# Editing a minibinder against a Chlorella lipid-recognition protein

The starting design is a 73-residue minibinder with three helices, set against strands and loops of an MD-2-related lipid-recognition domain-containing protein from Chlorella. Every structure and binding verdict here is a computed prediction, not a measurement.

Target sequence: MTAANNKVVATLLLAALLALHPATADWRTCDEGEFDVTGGDVEPYPVRAGEEVVFHVNVTSGAPITGGLLEVWVDYLGFHVYSSQGDLCEAVACPLAAGTHTLTFRQSLPKVAPPGPYLGVFQARNQGGILLFCIDINFRIAVWPA

Starting binder: NREEKLKKLRKENKKIFKEHKEEIEEFFEEYREEIEELFKDPNMDKEGAAKMYLHYLFLKKNGISADEYEKLV

This is the structural model for those sequences.
């Protein structure tokens, strides 16, 4: 192969590798709350069993958060496997001023979490029960190491 | 519609368990301590987690990735 052909081959291989790379986690709003959900992300991605995973949720709020409830659900292939409820202010630093924020939720995964597609749902309500946000995050746990 | 989907999945789990009992028991014995610790977590849905492992083992035995199965369901 000539030098020009090597550059073309390298470019095609890079494009093929980019096409084969798994997409980032998909996200969408699951219900209309008082905050605008503007992004969702998971790191590391793909997620590895037995390690910490960090979920980022970007929101724009028109009102401060002074308290509330955070609910988390996790499904594997449509099977409900995990749910928790907790003080929203343990996950965010309250009071949280109105504005644009990235909310961070950390989870340690069991070493025996099977590989494959998962759905995580994060839903927050204020003290009055008003929905602040609801986000679906589709993520993947990587195949277990050999 | 969700209730119908859950009912169908429950039927499939029972069928998988009956057909692959020995392999399922071997998997749970190999990872017994880790799975027992996981099932102590009150936030785990024990029935759902059992279904998760049964489906994972079924797919693995048949060479079907969970991604391929998700597209079929």
């Amino acid at each position: 192969m000539t030098a020009a052909n090597n550059k073309v081959v390298a470019t095609l291989l890079l494009a093929a590798l980019l096409a084969l790379h798994p997409a980032t986690a998909d996200w969408r709003t699951c219900d209309e709350g008082e905050f605008d959900v503007t992004g969702g992300d998971v790191e590391p991605y793909p997620v590895r069993a037995g390690e910490e995973v960090v979920f980022h949720v970007n929101v724009t709020s028109g009102a401060p958060i002074t308290g509330g409830l955070l609910e988390v659900w996790v499904d594997y292939l449509g099977f409900h496997v995990y749910s928790s409820q907790g003080d929203l202010c343990e996950a965010v630093a309250c009071p949280l001023a109105a504005g644009t924020h990235t909310l961070t939720f950390r989870q340690s995964l069991p070493k025996v979490a099977p590989p494959g597609p998962y759905l995580g749902v994060f839903q927050a309500r204020n003290q009055g029960g008003i929905l602040l946000f609801c986000i679906d995050i589709n993520f993947r746990i990587a195949v277990w190491p050999a | 519609n969700r209730e119908e989907k859950l009912k169908k999945l429950r039927k499939e789990n029972k069928k998988i368990f009956k057909e692959h009992k020995e392999e399922i028991e071997e998997f749970f014995e190999e990872y017994r301590e880790e799975i027992e610790e996981l099932f102590k977590d009150p936030n785990m849905d024990k029935e759902g987690a059992a279904k998760m492992y049964l489906h994972y083992l079924f797919l693995k035995k048949n060479g079907i990735s969970a991604d391929e199965y998700e597209k079929l369901v």

The loop after binder helix 1 lies along a target strand, where binder Asn43 and Asp45 make backbone-to-backbone hydrogen bonds with target Ser83 and Val81. Helix 2 covers a largely nonpolar surface that includes target Phe79, Val81 and Pro114. Helix 1 reaches target Phe79, Pro110, Val112 and Trp144. Helix 3 rests on target Leu77 and Pro117, and its Asp67 forms a salt bridge with target Arg140.

Each mutant is built on the running best and replaces it only if predicted to bind better.

## Leu6 to Ile, Arg32 to Lys, Glu70 to Asp

Do these edits improve complementarity with the target?

Result: No, predicted binding is about the same. Binder Leu6 only grazes target Gly78, and neither Ile6 nor either residue at 32 makes a lasting contact. Asp70 meets target Leu77 and Pro117 as Glu did, although binder Ala66 leaves that proline. Similar chemistry seems to preserve the fit.

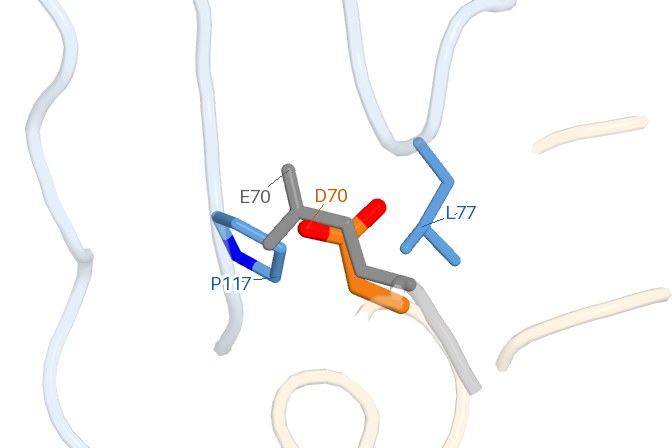
Glu70 to Asp beside target Leu77 and Pro117, with the old side chain gray, the new one orange and target residues blue. Only one of the repeated predictions is pictured each time, with dashes for its possible hydrogen bonds; only those that persist from model to model count as bonds in the text.

## Leu9 to His, Tyr31 to Phe, Met52 to Leu

Tighter or looser binding after these edits?

Result: Much looser, by prediction. Originally, binder Leu9 touches target Phe79, binder Tyr31 meets target Val112 and Trp144, and binder Met52 spans target Tyr76, Val81 and Pro114. The mutant cannot be placed reliably, so we cannot say which disturbed patch matters.

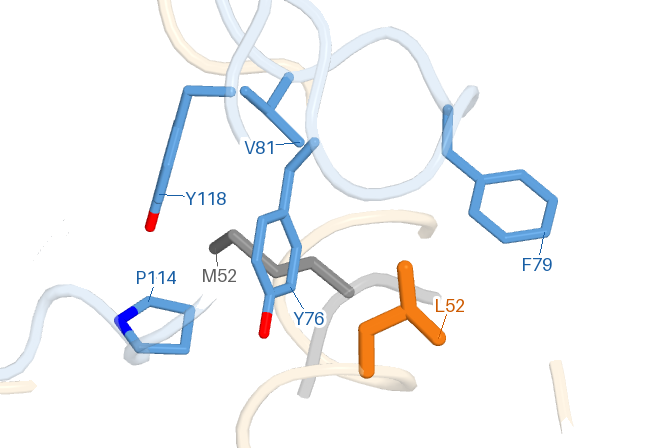
Met52 to Leu among target Tyr76, Phe79, Val81, Pro114 and Tyr118.

## Asn13 to Met, Asn43 to Met, Gly48 to Asp

Does this mutant bind less well than the running best?

Result: Yes, far less well in the model, which finds no dependable placement. Beforehand, binder Asn13 has no stable contact, Asn43 lies along target residues 82 to 84, and Gly48 skims target residues 79 to 81. A charge so near that strand may be costly, but the edits are not separated here.

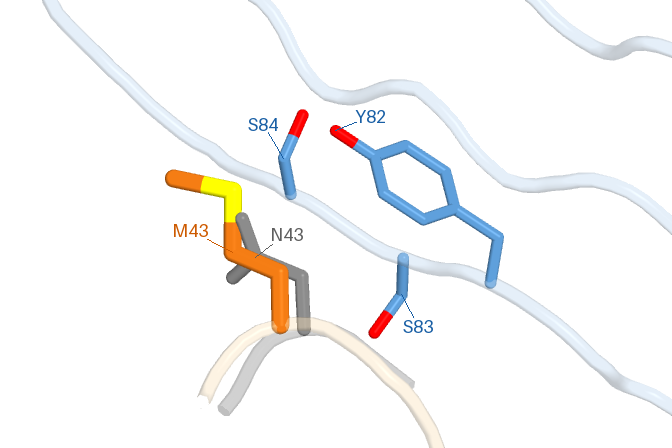
Asn43 to Met beside target Tyr82, Ser83 and Ser84.

## Ala66 to Ser

Could you say whether Ala66 to Ser is likely to hurt the interaction?

Result: Yes, it is predicted to hurt. Alanine's methyl rests on target Pro117, whereas serine hydrogen bonds to the backbone of target Pro115. The new bond may not repay the lost packing and the cost of stripping water from a hydroxyl.

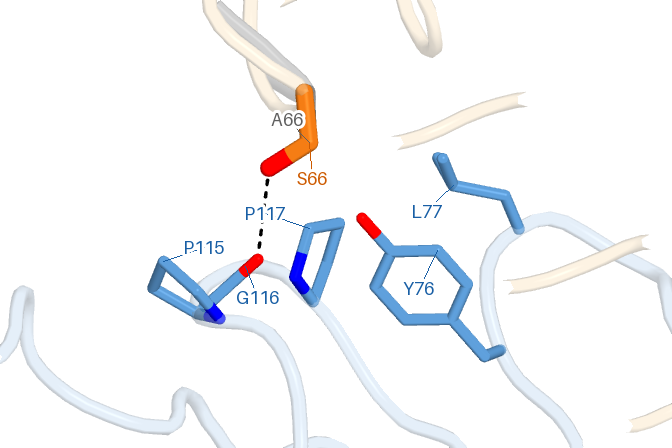
Ala66 to Ser near target Leu77, Pro115 and Pro117.

## Tyr69 to Leu

Is Tyr69 to Leu an upgrade for binding?

Result: No, it is a predicted downgrade. Both side chains contact target Leu77, but the binder shifts and its Ala66 loses target Pro117. The broad aromatic ring perhaps seats helix 3 in a way leucine cannot.

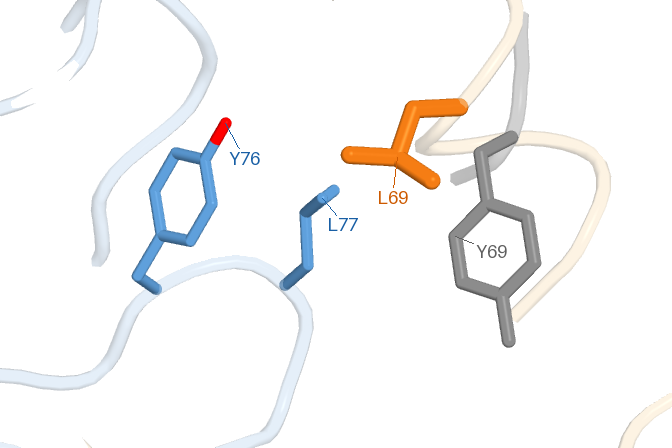
Tyr69 to Leu beside target Tyr76 and Leu77.

## His55 to Ala

Does His55 to Ala improve the fit at the interface?

Result: No, computed binding is essentially unchanged, and the starting design remains the running best. Alanine touches target Phe79 as histidine does, suggesting that the imidazole ring adds little.

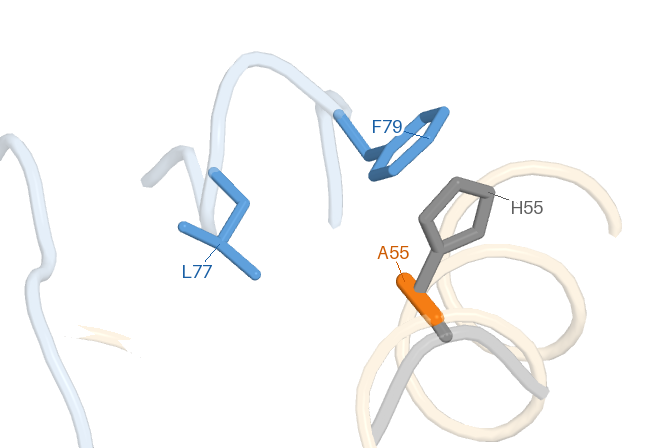
His55 to Ala near target Leu77 and Phe79.

## Glu34 to Gln, Leu38 to Val, Glu70 to Ile

Tighter or looser with these edits together?

Result: Tighter, the model says, and all three carry forward. Ile70 keeps glutamate's contacts with target Leu77 and Pro117, nonpolar partners that plausibly prefer a hydrocarbon to a carboxylate. Gln34 and Val38 only brush target Val112, where their predecessors sat against target Val112 and Pro110, respectively.

Elsewhere, binder Arg2 gains a salt bridge to target Asp136 while approaching the like-charged target Arg28, and binder Arg10 bonds to the backbone of target Gly78. Some contacts with target Val112 and Trp144 disappear. No single edit can take the credit.

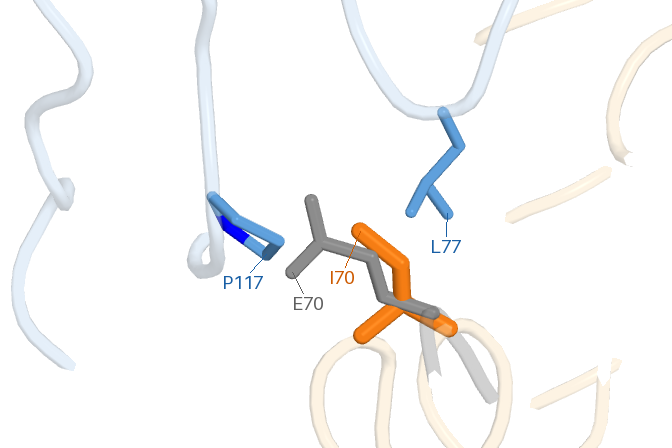
Glu70 to Ile beside target Leu77 and Pro117.

## Asn43 to Ser, Lys51 to Phe, Ile70 to Leu

Does this combination bind less well than the running best?

Result: Yes, predicted binding is far poorer. The edits disturb binder Asn43 at target Ser83, binder Lys51 on target Phe79, and binder Ile70 on target Leu77 and Pro117. With no trustworthy arrangement for the mutant, the cause stays open.

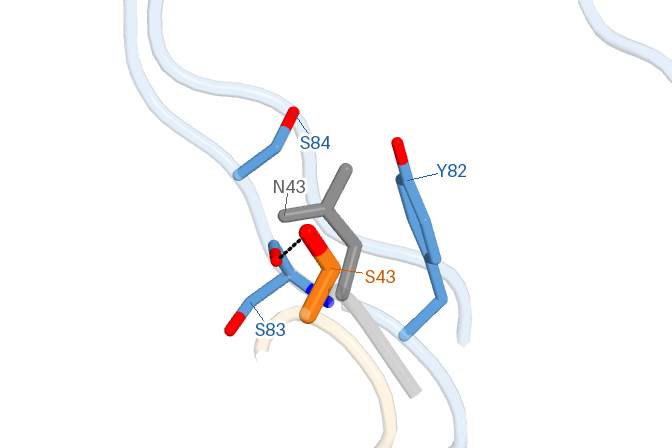
Asn43 to Ser beside target Tyr82, Ser83 and Ser84.

## Gly48 to Asn

Would you expect Gly48 to Asn to hurt the interaction?

Result: No, it is predicted to help, and Asn48 joins the running best. Glycine hardly reaches target Phe79, His80 and Val81, while asparagine hydrogen bonds to the His80 backbone. Its neutral amide probably extends the loop's grip along this strand. Among other adjustments, binder Ala49 settles against target Val81 and binder Arg10 loses its bond to target Gly78.

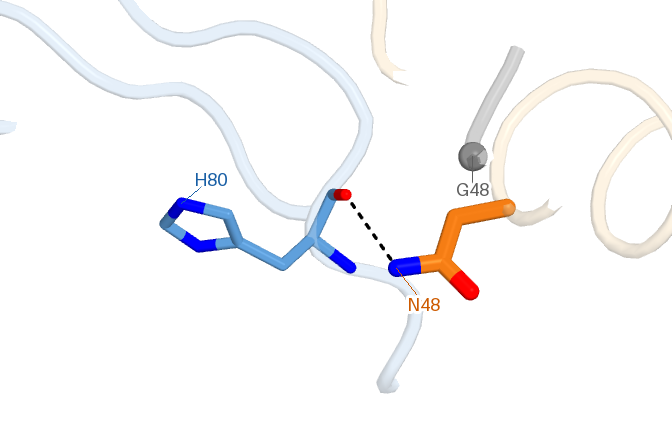
Gly48 to Asn beside target His80.

## Val38 to Leu

Is restoring leucine at 38 an upgrade?

Result: Yes, it is a predicted upgrade, and it is kept. In the running best, Val38 now contacts target Pro110 and Val112. Leucine meets the same pair, and its extra carbon may fill the space better. Binder Glu37, Met44 and Asn48 add packing against target Val112, Val81 and His80, respectively. Notice that a successful group of edits can include one worth undoing later.

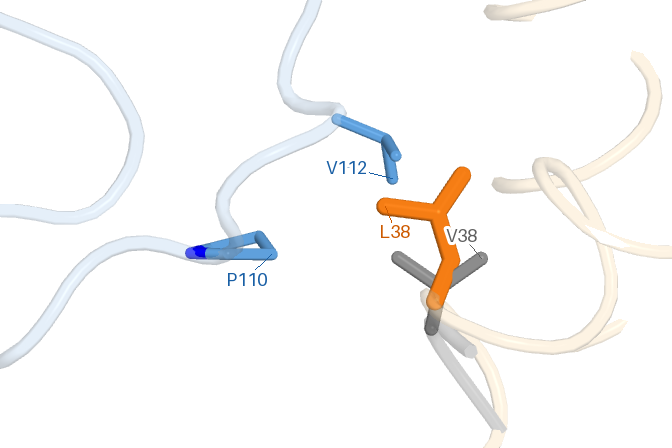
Val38 to Leu beside target Pro110 and Val112.

## Leu59 to Ile

Does Leu59 to Ile improve complementarity?

Result: No, modelled binding worsens sharply, with no convincing placement. Leu59 only grazes target Leu77, so the contacts do not explain this. Isoleucine branches nearer the backbone and might upset the binder's own helix packing.

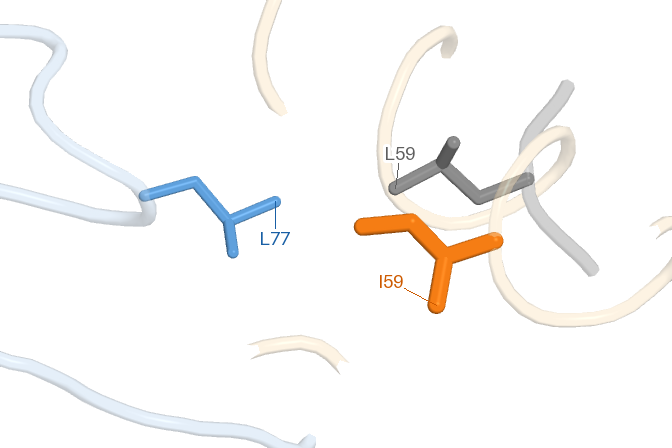
Leu59 to Ile near target Leu77.

## Arg10 to Trp, Asn48 to Leu, Tyr56 to Asp

Is binding tighter or looser after these edits?

Result: Far looser, as computed, and the mutant's position is uncertain. Binder Arg10 has only a glancing contact with target Gly78. Leu48 lacks the amide that bonds to target His80, and Asp56 puts a charge where a ring lay against target Pro114 and Pro115. Both are plausible costs, but neither is isolated.

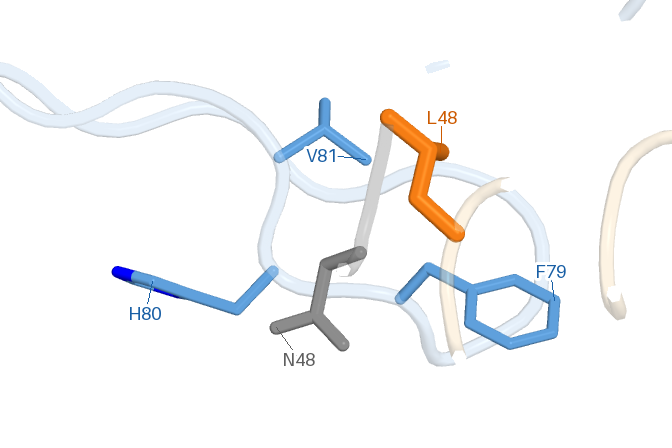
Asn48 to Leu near target Phe79, His80 and Val81, with the mutant overlaid on the earlier design's pose.

## Asp45 to Gly

Does the Asp45 to Gly mutant bind less well than the running best?

Result: Yes, less well by prediction. The backbone hydrogen bond to target Val81 survives, but binder Asn48 loses its packing on that valine. Glycine may make the loop too flexible, so a side chain can matter even where the backbone does the bonding.

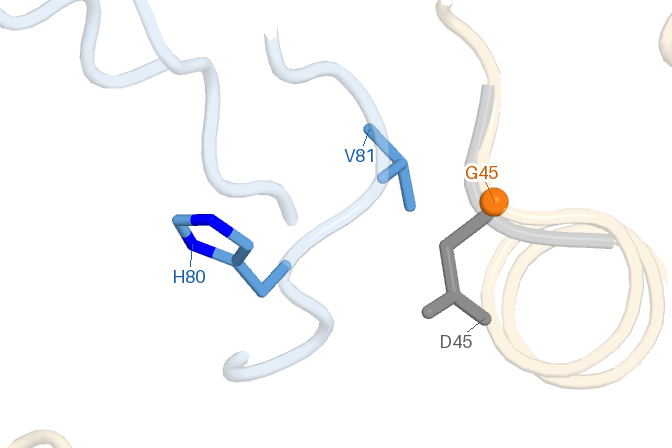
Asp45 to Gly beside target His80 and Val81.

## Tyr53 to Phe

Can you tell whether Tyr53 to Phe is likely to hurt?

Result: Yes, it is predicted to hurt badly. The ring still lies on target Val112 and Pro114. Despite some new contacts elsewhere, binder Arg2 loses target Leu119 and Asp136, and binder Leu9 loses target Leu77. Tyrosine's hydrogen bond to target Val112 in the starting design is already absent from the running best, so the hydroxyl may act indirectly, perhaps by positioning helix 1.

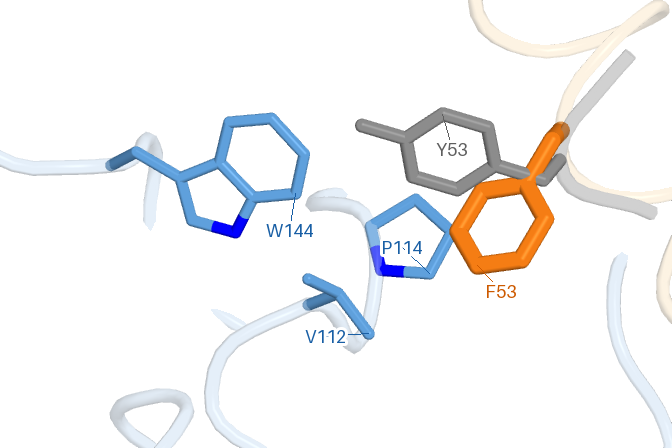
Tyr53 to Phe among target Val112, Pro114 and Trp144.

## Ala49 to Gly

Is Ala49 to Gly an upgrade over the running best?

Result: No, it is a large predicted downgrade. Either residue scarcely contacts target Val81. Binder Met44 loses target Tyr82, while binder Tyr56 gains target Tyr76. These small changes explain little, but glycine favors helices far less than alanine and may destabilize helix 2.

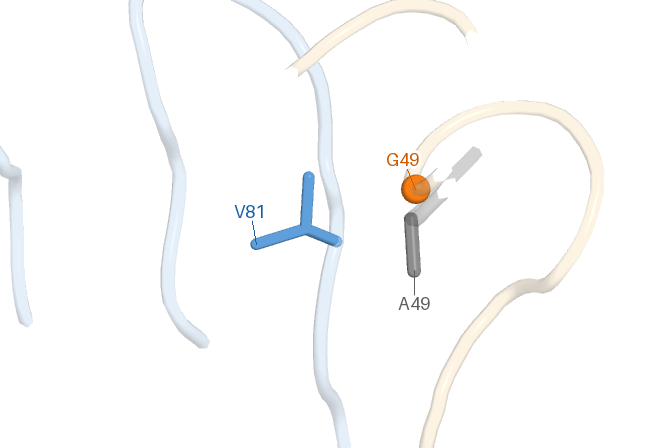
Ala49 to Gly near target Val81.

## Asn48 to Asp

Does Asn48 to Asp make a better match with the target?

Result: No, predicted binding is much worse. Aspartate retains the bond to target His80 and the packing on His80 and Val81, and adds target Phe79. Yet the binder shifts, its Arg2 leaving target Leu119 and Asp136 and its Leu9 leaving target Leu77. Because the two side chains are nearly the same size, a partly buried charge is the likely problem.

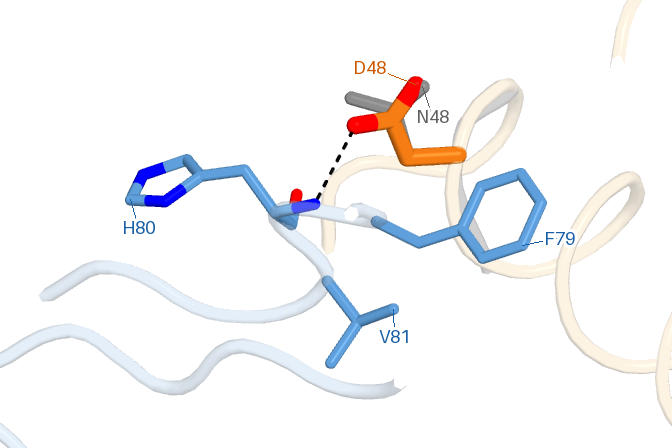
Asn48 to Asp beside target Phe79, His80 and Val81.

## Met52 to Ala

Tighter or looser after Met52 to Ala?

Result: Neither, really, in the prediction, so methionine stays. It touches target Tyr76, Phe79, Val81 and Pro114, while alanine keeps only Phe79. Some neighboring contacts also go, but binder His55 gains target Leu77 and binder Tyr56 gains target Tyr76, which may compensate. A well-connected residue need not be essential.

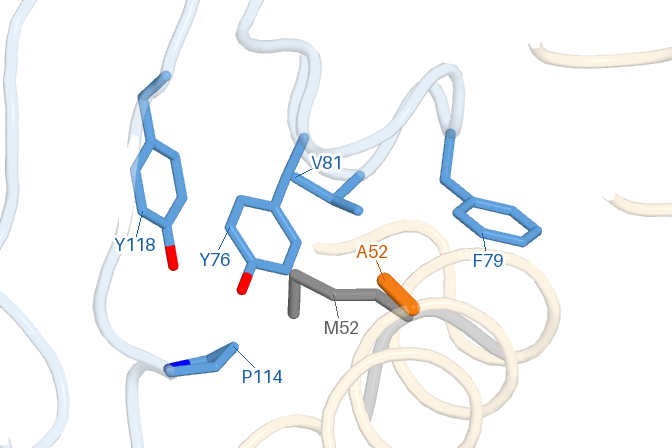
Met52 to Ala among target Tyr76, Phe79, Val81, Pro114 and Tyr118.

## Met44 to Leu, Asn48 to Gly, Ala50 to Ser

Does this mutant hold the target less well than the running best?

Result: Yes, far less well in the model. Leu44 only skims target Val81 and Tyr82, where methionine packed, and Gly48 gives up the bond to target His80. Position 50 has no lasting contact either way. Helix 1 exchanges contacts at target Leu77, Leu119 and Asp136 for others at Val112 and Trp144. Losing Asn48 probably contributes, given its earlier benefit alone.

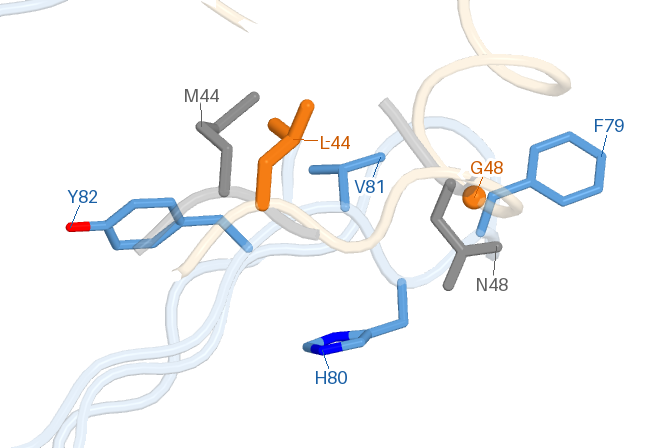
Asn48 to Gly and Met44 to Leu beside target Phe79, His80, Val81 and Tyr82.

## What this target wants from a binder

The overall best is the design obtained with Val38 to Leu. It differs from the start by Glu34 to Gln, Gly48 to Asn and Glu70 to Ile, and is predicted to bind far better, with a confidently modelled interface.

Final binder: NREEKLKKLRKENKKIFKEHKEEIEEFFEEYREQIEELFKDPNMDKENAAKMYLHYLFLKKNGISADEYIKLV

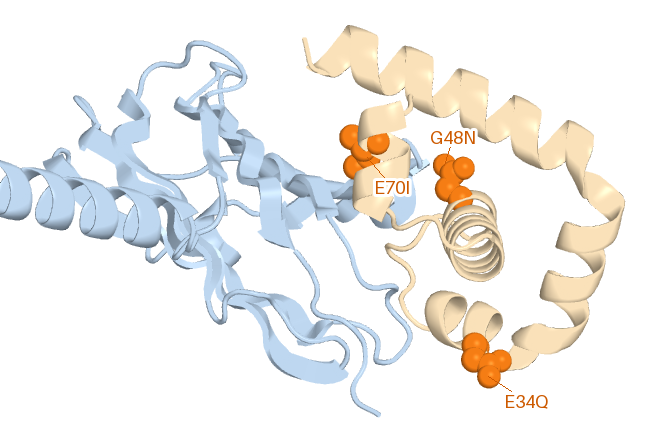
The final complex, with the target pale blue, the binder pale orange and side chains that differ from the start as orange spheres.

The predictions favor a binder that follows the target strand from His80 to Ser83, with backbone hydrogen bonds from binder Asn43 and Asp45 and a neutral amide at 48. Around this they favor nonpolar packing: binder Leu38 on target Pro110 and Val112, binder Tyr53 on target Val112 and Pro114, and binder Ala66 and Tyr69 on target Leu77. Binder Tyr56, Ile70 and the salt bridges from Arg2 and Asp67 also belong to this interface, though none is tested alone. Binder positions 52 and 55 each tolerate alanine.

The predictions disfavor a negative charge at binder position 48, glycine at 45 or 49, serine at 66 and leucine at 69. They also warn against assuming that a conservative edit is safe, since Tyr53 to Phe and Leu59 to Ile both bring large losses in predicted binding.